Side-chain replacements in a nanobody directed at FabZ

The surface covered by this nanobody lay on FabZ, a 3-hydroxyacyl-[acyl-carrier-protein] dehydratase from Actinomycetota. It comprised a short N-terminal helix with its flanking loops, the end of a nearby strand, and the end of a second helix with the loop that follows it. All structures and effects on binding described here were computed by a predictive model, and none was measured.

Target sequence: MTTHDPREFIPHRPPFLLVDTITELQPGVSGRGSYAVPHDLAILAGHFPDNPILPGVYQVEAIAQMGAAVVLSDERYAGSLPLFGGIDRARFRRVVRPGDVLELSIEMTSLSARAGKGQGRATVGGDLCADISLFFIIAPAGS

Starting nanobody sequence: EVQLVESGGGLVQAGGSLRLSCVASGITVSGRFMAWYRQPPGNERDWVATINGGFTRYADSVKGRFTVSRDNAKNTLYLQMNSLEPEDTATYYCWDLRSKIWGQGTLVTVSS

A model of the two together, with the target as the first chain:
């Protein structure tokens, strides 16, 4: 059972890298990974003082980074840049806190030369925390 | 059956260079998502470099010193390692994403 460094697949880096490991990856199709919410994540001092809670939009971004890994690992999209085209739906079911380990999954529901759609989830201990529908614009390399 | 066979490791002085080779069989390396990893003695396997089509990525610790490439005619993936440092000492592994196959590794030792 081999885990992989997300940096081998995506250009994201600290402080805006929200995937610690990738545990399963089917290029262009689906992926799974994890993110352990650090106790010292800087934004938690302001969200909220004395009550640190991971903002829901960080779960969206973590899932989107998984989507970028799924797209960029596909040989057809080498060197491309998958960008947010939109968030079609986002539902947040449970509060996520420092020390929680988000288990991330995404499946591409459509993928073309210039655009993609994905369905993603984040769970903690098997409990659903976020359920997200994403739309990507895929900018080709060197265009 | 996919096989990846690394070679080119050895002992080299700090500041020196080596080129590692990964000869593939059962797949054609052209255009594929492939990577180099390394495992320092007593440590976990760390990502070093990725090639996908003509696009490459590098770990920060090797950026500017290492270059991944391939020779499609020889079905071989290369890692050119320049300006070697003692912390580059490790067993180096070739990896293919689609097959999930690792090579057996080649040992690089960098002495001061």

Residues are numbered sequentially along each chain, without an antibody numbering scheme. Every replacement was made in the nanobody, and each variant was compared with the parent, meaning the best design up to that point.

1. N52G, in CDR2, was expected to reduce affinity greatly. N52 had formed a hydrogen bond with the backbone of target L72 and rested against target A78, whereas the variant could not be placed reliably on FabZ. Glycine has no side chain to make either contact and also loosens the backbone, so the loop probably lost an anchor.

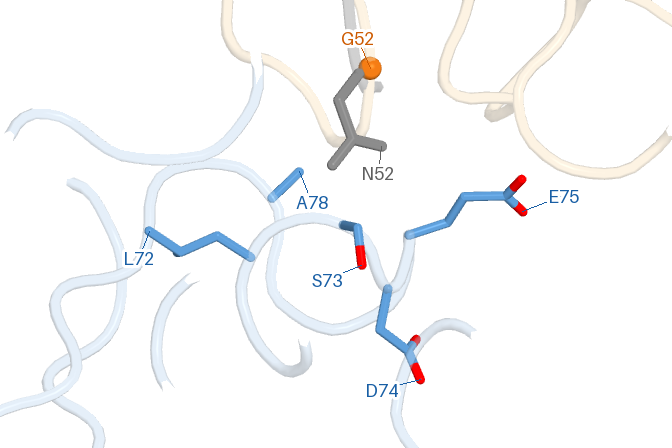
N52G overlaid on the parent's pose near target L72, E75 and A78, with the old side chain in gray, the new residue in orange and target residues in blue. Dashes in these pictures mark polar contacts in a single prediction; only those that persist from model to model count as bonds in the text.

2. The predicted effect of R57V, also in CDR2, was strongly negative. The long arginine side chain had lain along target F9, I10 and P11, and with valine no dependable binding mode emerged. Although valine is hydrophobic, it is short and branched, and it probably could not span this stretch.

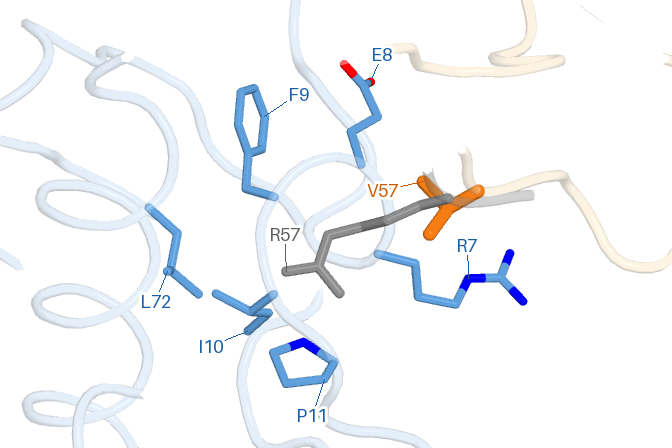
R57V beside target F9, I10 and P11.

3. R32H, in CDR1, was expected to enhance affinity, and the variant became the parent. R32 had leaned on target E75, which histidine only grazed. However, nanobody F33 gained a backbone hydrogen bond to E75, and nanobody R98, already in a salt bridge with E75, now also lay against it and against target P27. The shorter side chain may have let its neighbors settle closer.

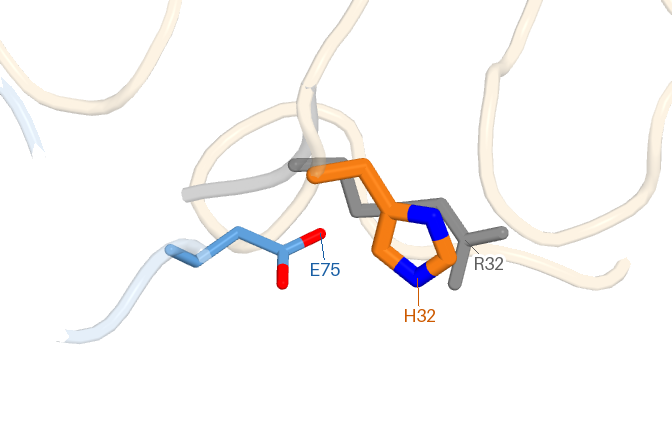
R32H beside target E75.

4. Combining F33M in CDR1, R57Y in CDR2 and K100T in CDR3 had a strongly negative predicted effect. In the parent, F33 had sat against target F9 and S73, R57 had covered F9 through P11, and K100 had hydrogen-bonded to the backbone of target L25. Tyrosine removed a positive charge close to target R13, but the variant had no convincing placement. No individual replacement could be blamed.

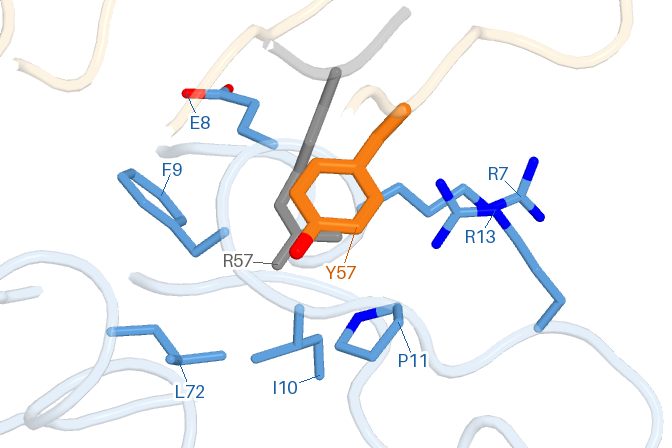
R57Y near target F9, I10, P11 and R13.

5. K100I alone was expected to reduce affinity sharply. Lysine had supplied the hydrogen bond to the backbone of target L25, and the isoleucine variant found no reliable orientation. A hydrocarbon side chain cannot donate such a bond, which suggested that this position needed a donor with some reach.

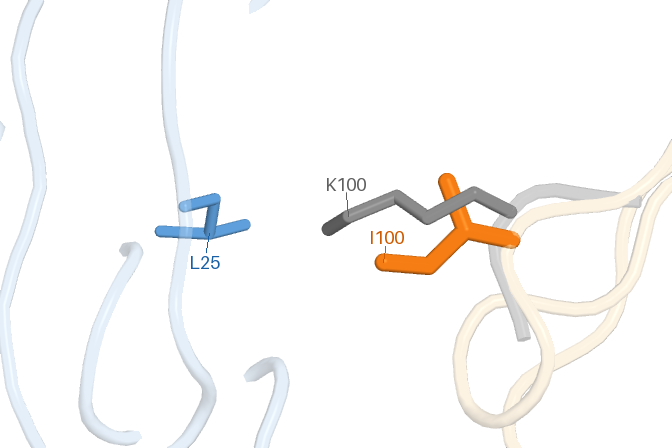
K100I overlaid on the parent's pose beside target L25.

6. For F55V, in CDR2, the predicted effect was positive, and the replacement was carried forward. The phenyl ring had rested on target G79, while valine only brushed A78 and G79. A bulky ring was apparently unnecessary against this loop of small residues, although the contacts did not explain the gain.

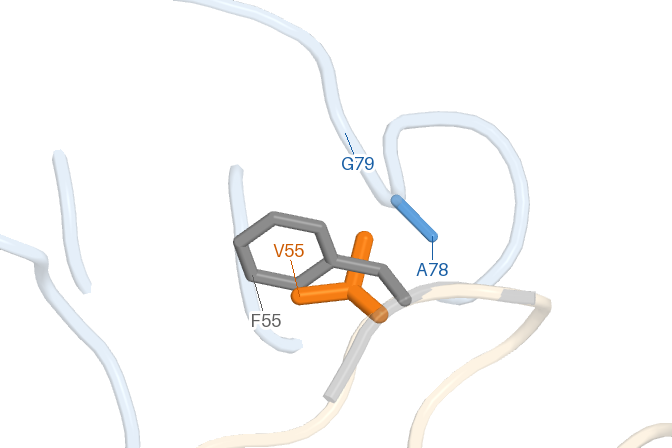
F55V beside target A78 and G79.

7. T50H and G53N in CDR2, made together with R98K in CDR3, were expected to reduce affinity greatly. T50 had lightly touched target E8, and G53 had skimmed target A78. R98 had lain against target P27 and E75 and formed salt bridges with D74 and E75. The variant's position on FabZ was uncertain. Enlarging the small residues may have crowded the interface, and lysine offers fewer hydrogen-bonding options than arginine, but these effects could not be separated.

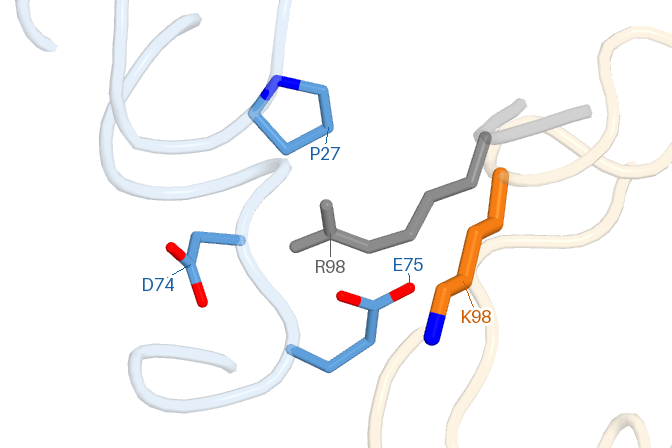
R98K overlaid on the parent's pose near target P27, D74 and E75.

8. The predicted effect of S99N, in CDR3, was strongly negative. Neither serine nor asparagine made a lasting contact with FabZ. Nearby, however, nanobody L97 lost its contact with target L25, and R98 lost both its contact with P27 and its salt bridge to D74. The replacement may have shifted the loop in this parent.

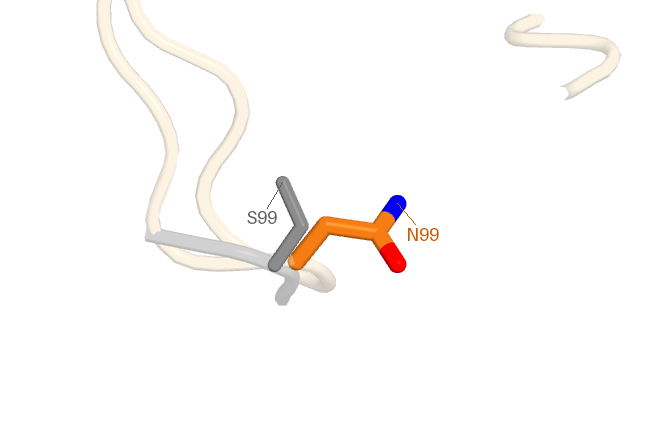
S99N, with no target residue close enough to be drawn.

9. T50R was expected to reduce affinity by a wide margin. Threonine had made light contact with target E8, and arginine might have paired with that carboxylate, yet no credible complex was obtained. The site probably had too little room for a large side chain, in keeping with the earlier variant that contained T50H.

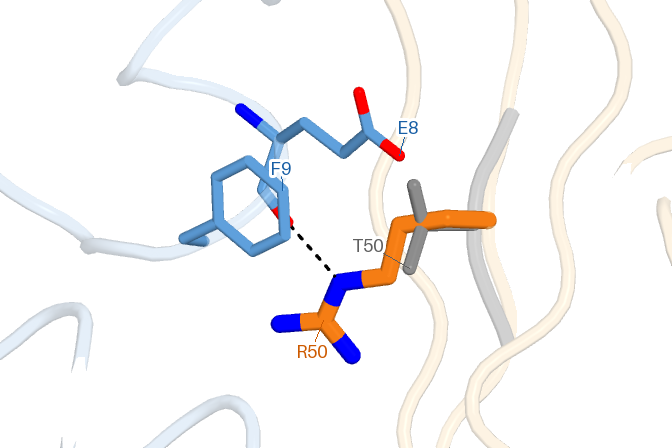
T50R beside target E8 and F9.

10. V29I, in CDR1, had a large negative predicted effect. Neither side chain consistently touched FabZ, but the backbone hydrogen bond from nanobody F33 to target E75 disappeared, as did the contacts of nanobody R57 with target E8 and F9. Any influence was presumably indirect, and the contacts did not reveal how one added carbon could cause it.

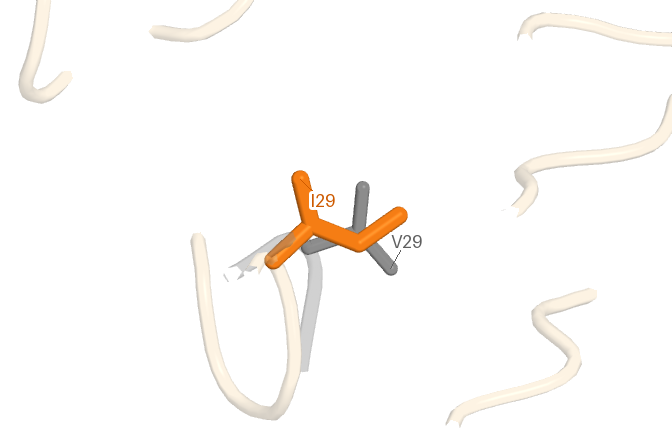
V29I, with no target residue within drawing range.

11. H32Y in CDR1, combined with G53S and R57L in CDR2, was expected to reduce affinity markedly. H32 and G53 had only skirted target E75 and A78, respectively, whereas R57 had stretched along E8 through P11, near the like charge of R13. The variant could not be positioned with confidence. Losing the arginine was a plausible cause, given the result for R57V, but the other replacements could also have contributed.

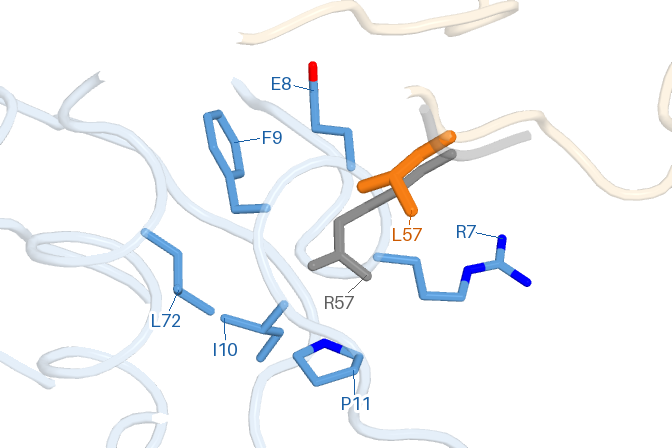
R57L near target E8, F9, I10 and P11.

12. With A35V in CDR1 and S99N and K100R in CDR3, the predicted effect was positive, and all were retained in the new parent. Valine grazed target E8 as alanine had, N99 remained out of steady contact, and arginine preserved the hydrogen bond to the backbone of target L25. Elsewhere, nanobody R57, L97 and R98 lost their contacts with target E8, L25 and P27, respectively, so the contacts did not account for the gain. S99N had been unfavorable alone, which suggested that its effect depended on its partners, but no single replacement could be credited.

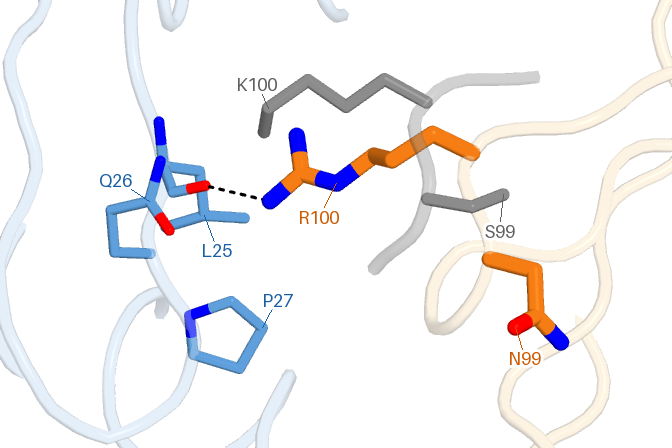
K100R and S99N near target L25, Q26 and P27.

13. L97G, in CDR3, was expected to reduce affinity severely. Leucine had nestled against target P27 and S73, and without it no well-defined binding mode remained. Glycine probably left a gap between these residues and made the loop more flexible.

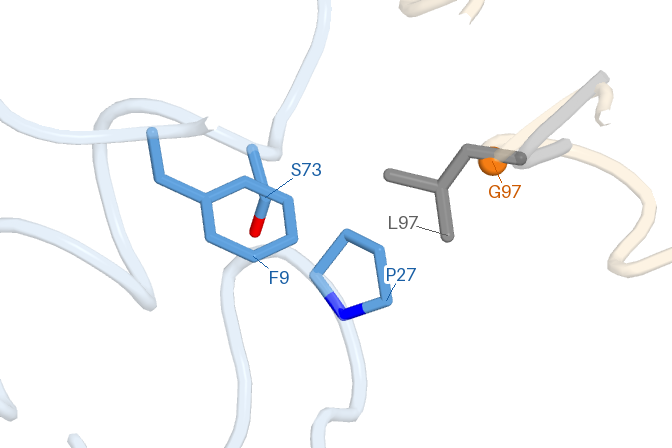
L97G near target F9, P27 and S73.

14. V29I, made again in the current parent, left predicted affinity essentially unchanged and was not kept. As before, neither side chain had a persistent contact with FabZ. The earlier penalty therefore seemed to depend on the surrounding sequence.

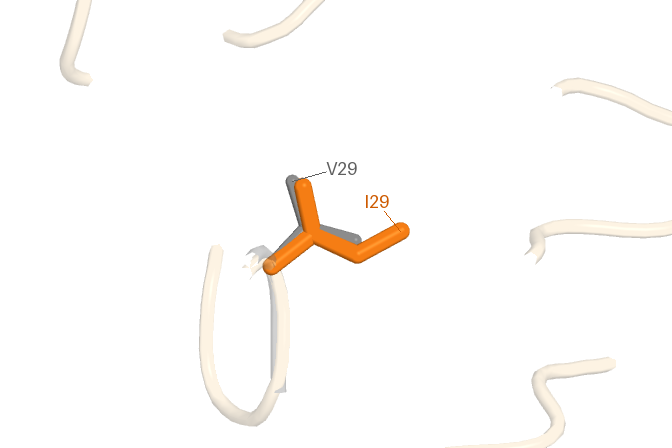
V29I in the current parent, with no target residue near enough to be shown.

15. For N52Y, the predicted effect was strongly negative. Asparagine had still been hydrogen-bonded to the backbone of target L72 and in contact with A78, and the tyrosine variant had no trustworthy placement. Together with N52G, this suggested that the site required a compact polar side chain of the right length.

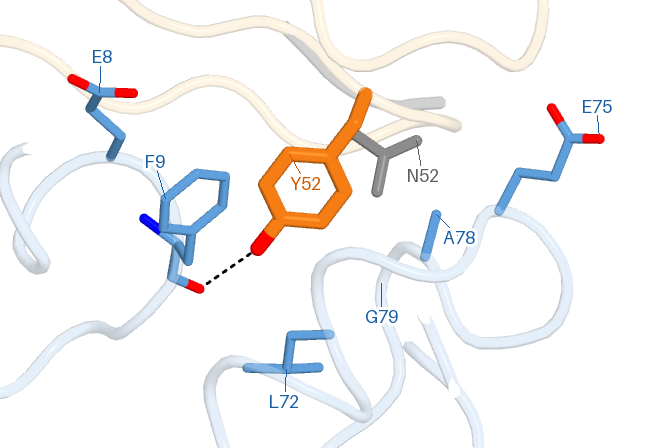
N52Y near target L72, E75, A78 and G79.

The best design overall was variant 12, which carried R32H, A35V, F55V, S99N and K100R. Its interface was modelled with confidence, and its predicted binding was far better than that of the starting nanobody.

Final nanobody sequence: EVQLVESGGGLVQAGGSLRLSCVASGITVSGHFMVWYRQPPGNERDWVATINGGVTRYADSVKGRFTVSRDNAKNTLYLQMNSLEPEDTATYYCWDLRNRIWGQGTLVTVSS

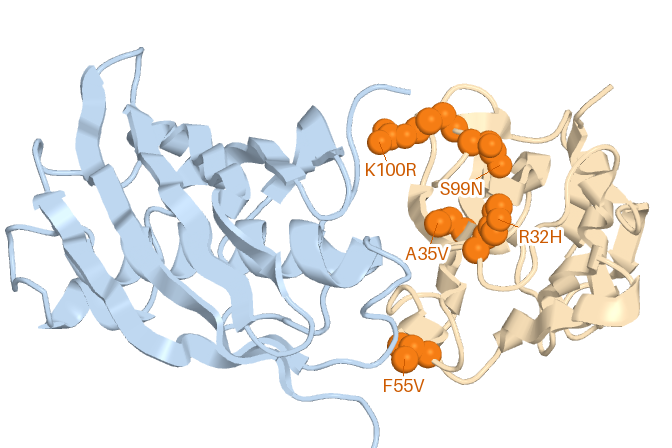
The final complex, with the target in pale blue, the nanobody in pale orange and the side chains that differ from the start as orange spheres.

For this surface of FabZ, the predictions favored a binder with asparagine at position 52 to reach the L72 backbone, arginine at 57 to lie along F9 through P11, and leucine at 97 against P27 and S73. They also favored a long, basic donor at 100 for the L25 backbone, a small residue such as threonine at 50 beside E8, histidine over arginine at 32, and valine over phenylalanine at 55.

Other nanobody residues supported the modelled interface but were never replaced individually. F33 lay against target F9 and S73, the aromatic Y37, W47 and W95 covered the target's N-terminal segment, and R98 and D60 formed salt bridges with target E75 and R7, respectively. The predictions argued against glycine at 52 or 97, bulk at 50 or 52, and short hydrophobic side chains at 57 or 100. They also called for caution at 29 and 99, where replacements outside the contact surface fared differently from one sequence to another.